# Fitting a nanobody to a GreA/GreB C-terminal domain

An isoleucine sits next to a proline in a loop of our target, the C-terminal domain of a bacterial GreA/GreB-type transcription elongation factor, and offers a binder a greasy handhold. Nearby lie an acidic loop and a patch of leucines.

Target sequence: MQTVAAVVPARARAQAKDRVELGCRVVVREARSRRAHTLTLVSPGEADPERDHISTESPLGQALLGRRLGESITIRAPIGELQYHIIEIT

Starting nanobody: QVQLVESGGRLVQTGGSLRLSCAASGDGLSRYIMGWFRQAPGKEREFVAAIDPSGDVTYYADSVAGRFTISRDNAKNTVALQMNSLKPEDTAIYYCAARRPRISPGTEPYWGQGTQVTVSS

Co-folded model of the target and the binder:
Amino acid sequence: MQTVAAVVPARARAQAKDRVELGCRVVVREARSRRAHTLTLVSPGEADPERDHISTESPLGQALLGRRLGESITIRAPIGELQYHIIEIT
Amino acid sequence: QVQLVESGGRLVQTGGSLRLSCAASGDGLSRYIMGWFRQAPGKEREFVAAIDPSGDVTYYADSVAGRFTISRDNAKNTVALQMNSLKPEDTAIYYCAARRPRISPGTEPYWGQGTQVTVSS
């Protein structure tokens, strides 16, 4: 009787996502300033704007949900309309 | 914490020029996006101009593009708005504003108390 040695699993790799969804970490770049922002989409009770944990029910969260890598969104802010490009989803 | 004080508003004639200044106390301005907003009687406050923390990138409302110039001096903790070719439609209280360049909308900008600009026909 032959004993099969346990296979050591390959180290899990960070997996890029197809679309922005709850729990995703998203990197966006503002079109004019080129400044990048990292944010995490969370449920409304977990929102923390100081750490860029953004509620899926907020205007920003709603603009991002379902978007793909390379797509852009436009956010109306007090300083005007700002365009962001999605450059990473994990 | 930032406190902002605008100055320079006054009565000017159509076609004239005016320079507004905004001085900050408290935190330095070097990490803030600085902006100017205005509010005419009976209207909502509207965006006029903004400048990123480095000063390299500026934003203007269509109604003022080409006539107004925003600038900043981080060493002096000041922001200025040069207003040329003024029109009666530019009459408003002008407010200086500061906010961190966060993508989150969570915190309200710091606002000054405003300075009145009146452009006569």

Every structure and binding effect here, however plausible, is computed rather than measured. Numbering runs sequentially along each chain, with no antibody scheme.

That isoleucine is target I79, and the nanobody starts with F47 and A50 against it. Its CDR2 loop lies along target E30, R32 and S33, while CDR3 reaches the acidic E50 and the leucines L39 and L60. Each step makes one or two swaps in the incumbent, the best design so far.

## CDR3 and the leucine patch

Step 1. Would the nanobody lose grip with S104→A?

Result: No, its predicted grip stays about the same, and the incumbent stays too. The serine rests against target P49, whereas alanine just grazes target D52, I54 and L60. The hydroxyl seems dispensable in this design.

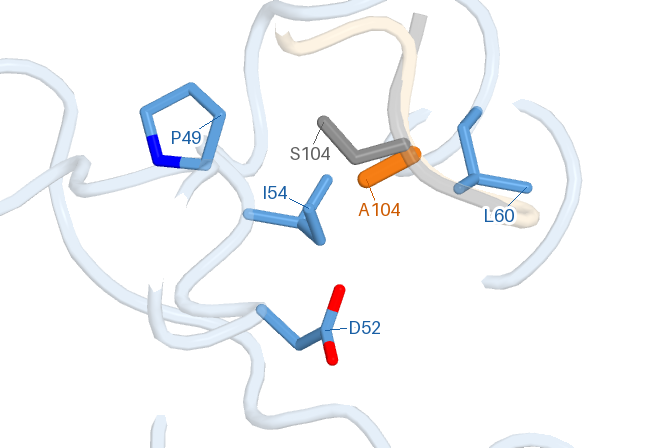
S104→A, with the old side chain gray, the new one orange, and target P49, D52, I54 and L60 blue. Here and below, any dashes link polar atoms that lie close in one sampled model; only those that persist from model to model count as bonds in the text.

Step 2. Does I103→P make a better or a worse binder?

Result: A worse one, as predicted, so it is dropped. The isoleucine nestles among target H37, L39, L60 and Y84, while the variant has no reliable placement. Proline probably fills this largely hydrophobic patch less well, and it also constrains the backbone.

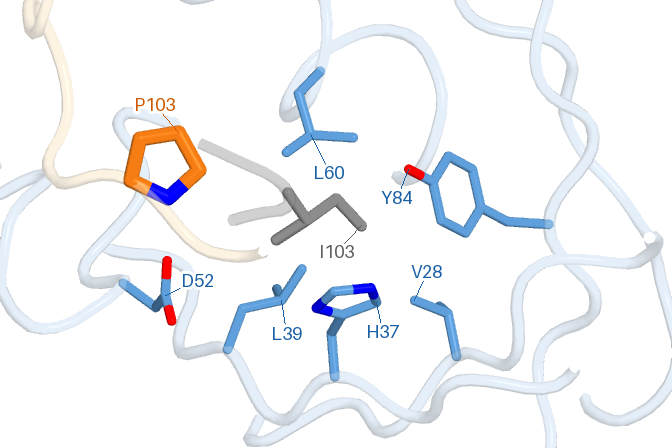
I103→P laid onto the earlier pose, near target H37, L39, L60 and Y84.

Step 3. What is the binding consequence of P109→V?

Result: Enhanced binding is predicted, and V109 joins the incumbent. Neither residue touches the target consistently. Elsewhere, binder Y59 gains contact with target I79 as binder A50 loses it. Removing proline may let CDR3 relax, but the contacts don't explain the gain.

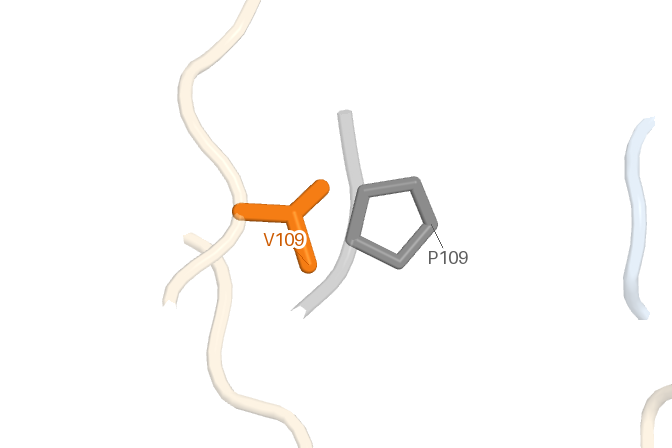
P109→V, with no target residue close enough to draw.

## The acidic loop and the CDR2 edge

Step 4. Does R102→K + G106→L damage binding?

Result: It does; modelled binding suffers, and the pair is discarded. Binder R102 forms salt bridges with target E50 and D52 and hydrogen-bonds to E50's backbone, while G106 only brushes target P49. The variant's pose is uncertain. Lysine keeps the charge but lacks arginine's spread of hydrogen-bond donors, and leucine adds bulk, so either could be responsible.

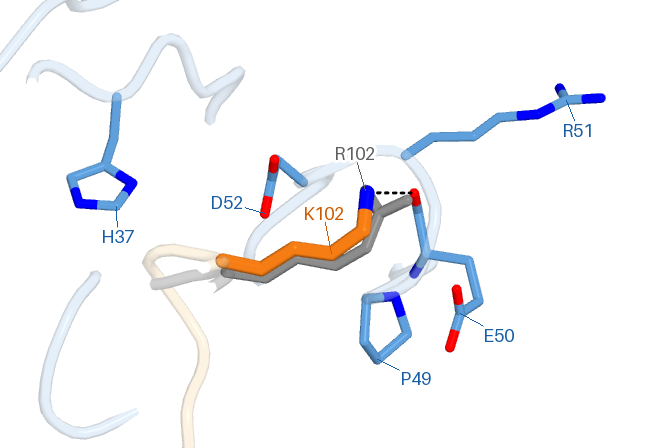
R102→K near target P49, E50 and D52.

Step 5. Is Y59→H + R102→S a poorer binder than the incumbent?

Result: Yes, far poorer by prediction, and neither swap is kept. Binder Y59 hydrogen-bonds to target E30 and lies against R32 and I79. Histidine has a shorter reach, and serine cannot supply R102's salt bridges. No dependable pose emerges, and the effects can't be separated.

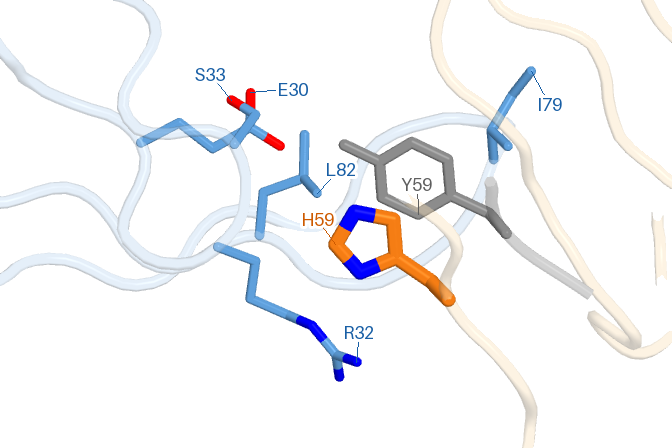
Y59→H near target E30, R32 and I79.

Step 6. Does P105→L compromise binding?

Result: Yes, computed binding is badly compromised, and the proline stays. It has no lasting target contact, yet the leucine variant fails to settle into a pose. The proline's ring may hold CDR3 in shape for its neighbours.

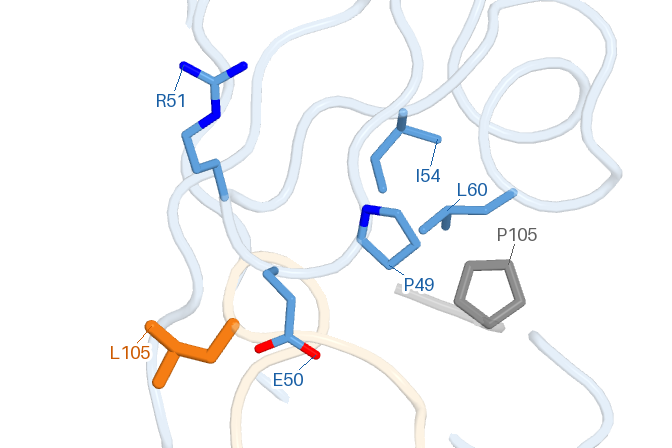
P105→L laid onto the earlier pose, near target P49, E50 and I54.

Step 7. Would the nanobody lose grip with P53→W + R102→K?

Result: Yes, its grip is expected to loosen, so the incumbent stands. Binder P53 only skims target R35, and tryptophan is a large replacement, while lysine again stands in for the arginine at the acidic loop. The pose is uncertain. Both lysine variants lose, but neither tests lysine alone.

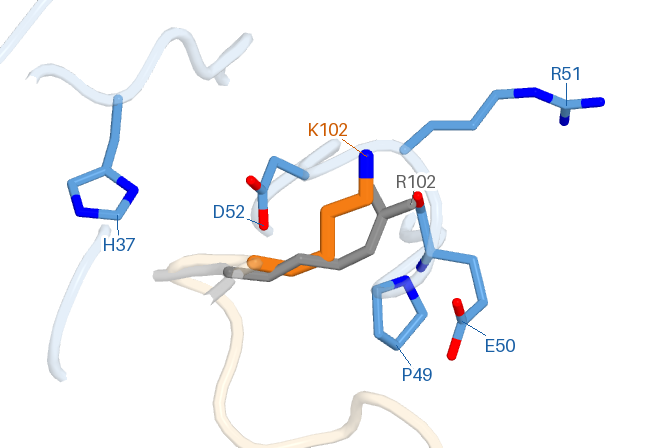
R102→K near target H37, E50 and D52.

Step 8. Does I103→E make a better or a worse binder?

Result: A much worse one in the model, and it is rejected. With no trustworthy pose, the reason is an inference: a carboxylate is costly to bury against target L39 and L60, and target E50 and D52 could repel it.

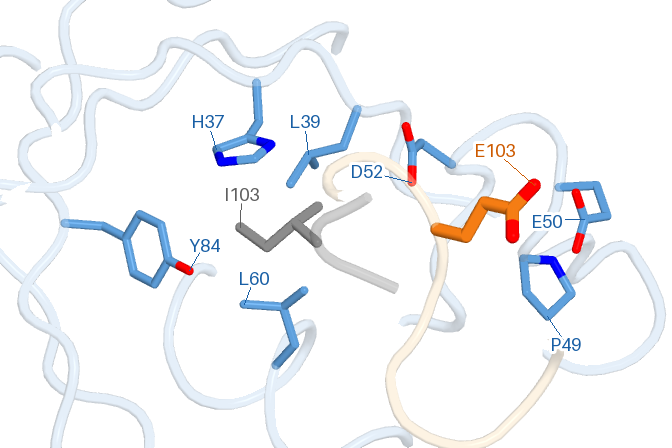
I103→E laid onto the earlier pose, near target L39, E50, D52 and L60.

Step 9. What is the binding consequence of Y59→D + R102→M?

Result: Sharply reduced binding is predicted, and both swaps are dropped. Aspartate replaces the ring lying on target R32 and I79 with a negative charge near E30. Methionine is long but cannot form arginine's salt bridges. Either might explain why the variant finds no clear pose.

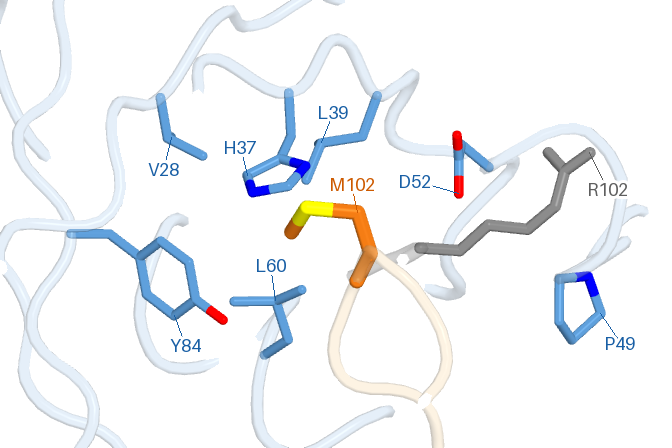
R102→M near target L39, P49, D52 and L60.

## Along CDR3, from base to tip

Step 10. Does S104→Y damage binding?

Result: It does; predicted binding suffers heavily, so serine stays. Its contact with target P49 gives way to an unresolved pose. Since alanine is tolerated here, tyrosine is probably too big for the space.

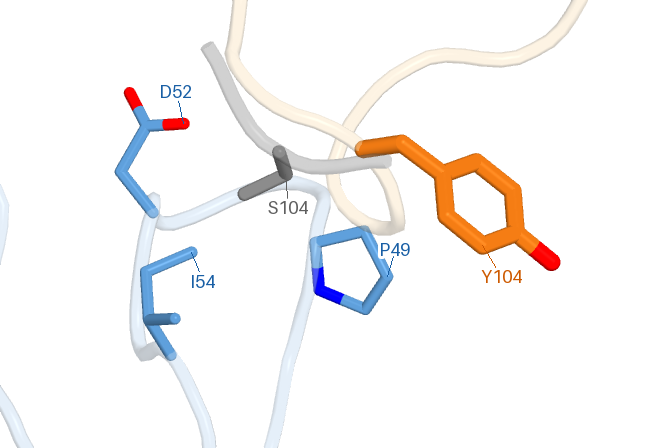
S104→Y laid onto the earlier pose, near target P49, D52 and I54.

Step 11. Is R99→I a poorer binder than the incumbent?

Result: No, it is predicted to be better, and I99 is carried forward. The arginine has no persistent contact, while isoleucine lightly touches target P78 and I79, plausibly a better match for that nonpolar loop. Binder A50 regains target I79, Y59 meets target L82, and R100 forms a salt bridge with target E50, though binder F47 loses target P78.

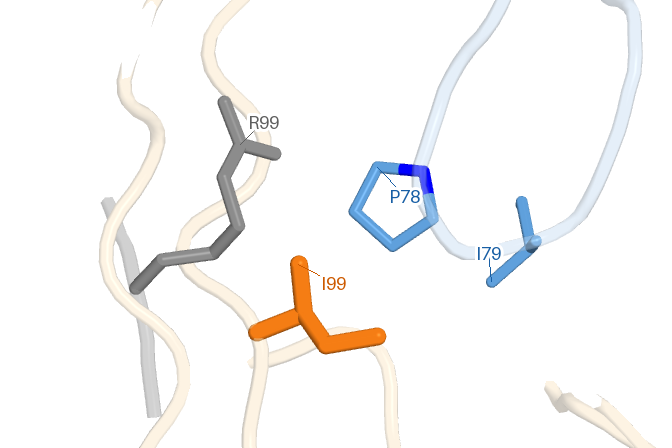
R99→I beside target P78 and I79.

Step 12. Does V57→T + G106→I compromise binding?

Result: Yes, modelled binding is compromised, and the pair is set aside. Threonine sits on target R32 and S33 just as valine does, and neither residue at 106 holds a contact. However, binder P101 leaves target R35, and S104 loses hydrogen bonds to target D52 and the P49 backbone. That suggests a disturbed CDR3, without proving which swap is responsible.

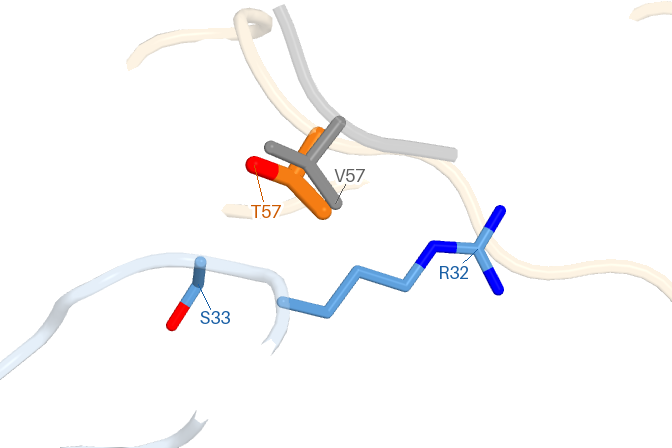
V57→T beside target R32 and S33.

Step 13. Would the nanobody lose grip with R102→G + I103→F?

Result: No, its predicted grip tightens greatly, and this becomes the incumbent. The pose shifts. Arginine's links to target E50 and D52 give way to a backbone-to-backbone hydrogen bond between glycine and target L60. Phenylalanine keeps target L39 but trades H37, L60 and Y84 for P49 and I54.

Binder R31 now hydrogen-bonds to target E50's backbone, and I33 meets target I79. On the other side of the ledger, binder D27 comes near the like-charged E50, R100 loses its bridge to E50, P101 leaves target R35, and Y59 leaves target L82. Glycine may let the backbone approach while the ring finds a new seat, but the credit belongs to the pair.

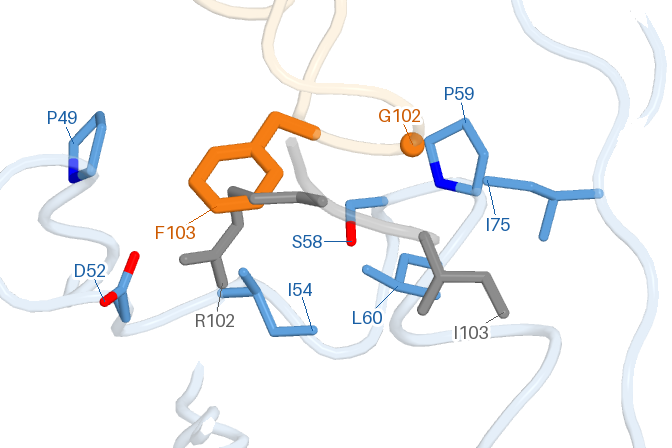
R102→G + I103→F, with the old binder laid onto the new pose, near target P49, I54 and L60.

## The CDR3 turn and its neighbours

Step 14. Does P105→L + G106→I make a better or a worse binder?

Result: A far worse one by prediction, so it is discarded. Two residues without steady contacts gain some: leucine on target P49, isoleucine on target A77 and L82. The pose moves, and binder F103 adds target H37 and L60. Binder R100 regains target E50 but loses D52 and the P49 backbone. New contacts apparently don't repay the rearrangement.

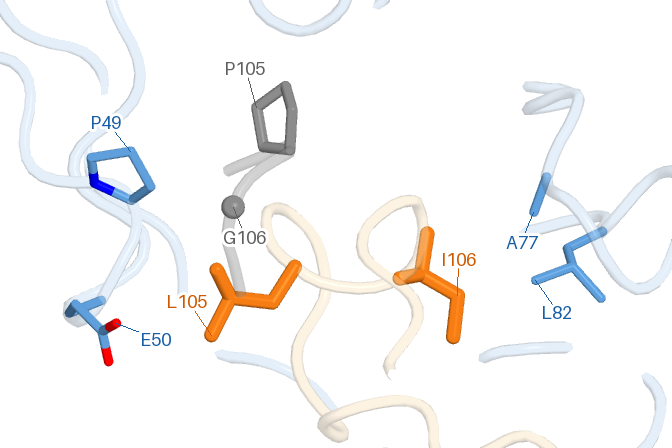
P105→L + G106→I, with the old binder laid onto the new pose, near target P49, A77 and L82.

Step 15. What is the binding consequence of P105→L alone?

Result: Greatly reduced binding is expected, and proline stays. It still has no regular target contact, and the leucine variant again lacks a credible pose. This swap suffices for a large loss, which supports a role for proline in shaping the loop.

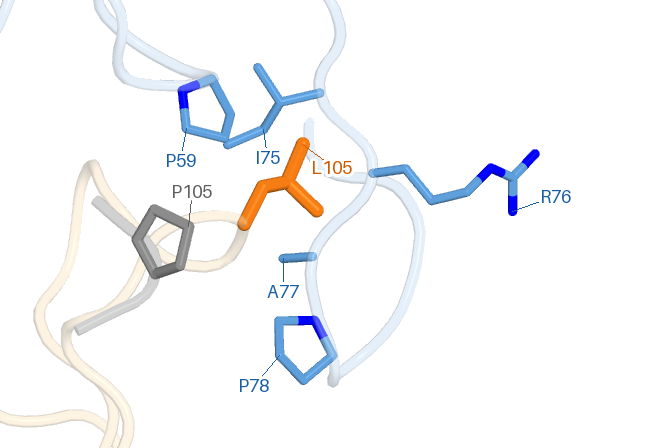
P105→L laid onto the earlier pose, near target P59, I75 and P78.

Step 16. Does F103→P damage binding?

Result: It does; computed binding suffers severely, and phenylalanine is retained. In a shifted pose, proline touches target H37, L39 and L60 but gives up P49 and I54. Binder R31 loses its hydrogen bond to target E50, and P101 leaves target L82. Moving binder D27 away from E50 doesn't compensate. A larger hydrophobic side chain seems needed.

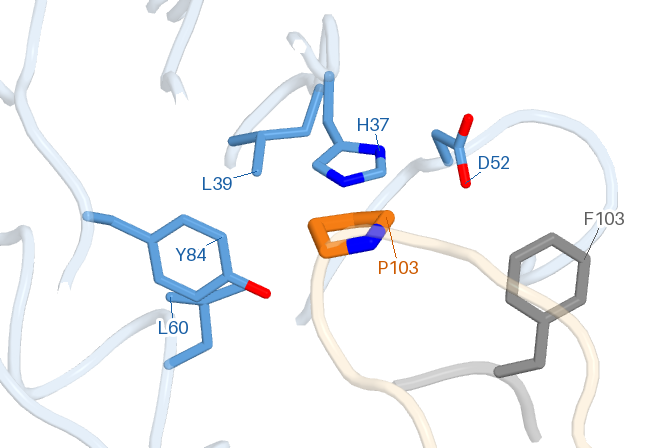
F103→P, with the old binder laid onto the new pose, near target H37, L39 and L60.

Step 17. Is V57→T + G102→R a poorer binder than the incumbent?

Result: Yes, much poorer in the model, and the incumbent holds. Valine lies on target R32 and S33, and glycine bonds to the L60 backbone, but the variant has no convincing pose. Arginine may no longer fit beside F103, although threonine appears in another losing pair and can't be cleared.

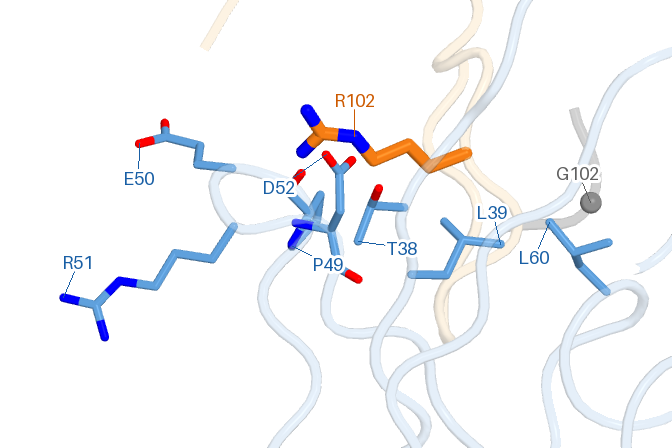
G102→R laid onto the earlier pose, near target L39, E50, D52 and L60.

## The whole interface

The best design comes from step 13 and carries R99→I + R102→G + I103→F + P109→V. It is predicted to bind far better than the start, with a confidently modelled interface.

Final nanobody: QVQLVESGGRLVQTGGSLRLSCAASGDGLSRYIMGWFRQAPGKEREFVAAIDPSGDVTYYADSVAGRFTISRDNAKNTVALQMNSLKPEDTAIYYCAAIRPGFSPGTEVYWGQGTQVTVSS

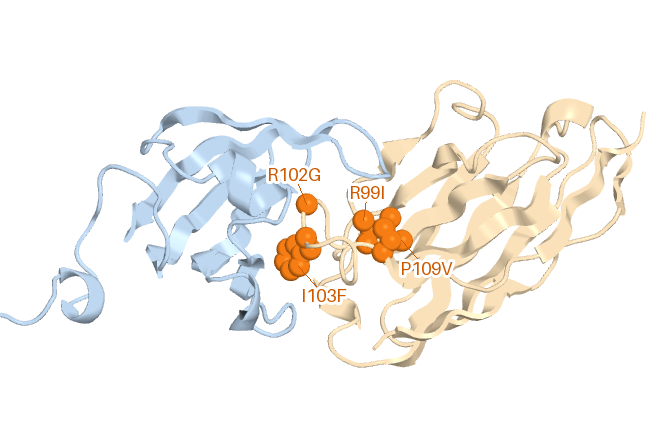
The final complex, with the target pale blue, the binder pale orange, and the changed side chains as orange spheres.

The predictions favor a large hydrophobic side chain at binder 103, best of all phenylalanine against target L39, P49 and I54, paired with glycine at 102 bonding to the L60 backbone. They also favor nonpolar residues at 99 and 109. Target P78 and I79 are covered by binder I33, F37, F47, A50, Y59, E108 and V109.

Around this core, binder R31 and R100 engage the target's acidic loop, binder D52 pairs with target R35, and binder V57, T58 and Y59 line target R32. These modelled contacts are worth preserving, though none is tested by a lone swap.

Keep proline at 105 and a small residue at 104, and avoid proline or negative charge at 103. Be wary of bulk at 106 and of replacing V57 or Y59, remembering that those warnings come only from paired swaps.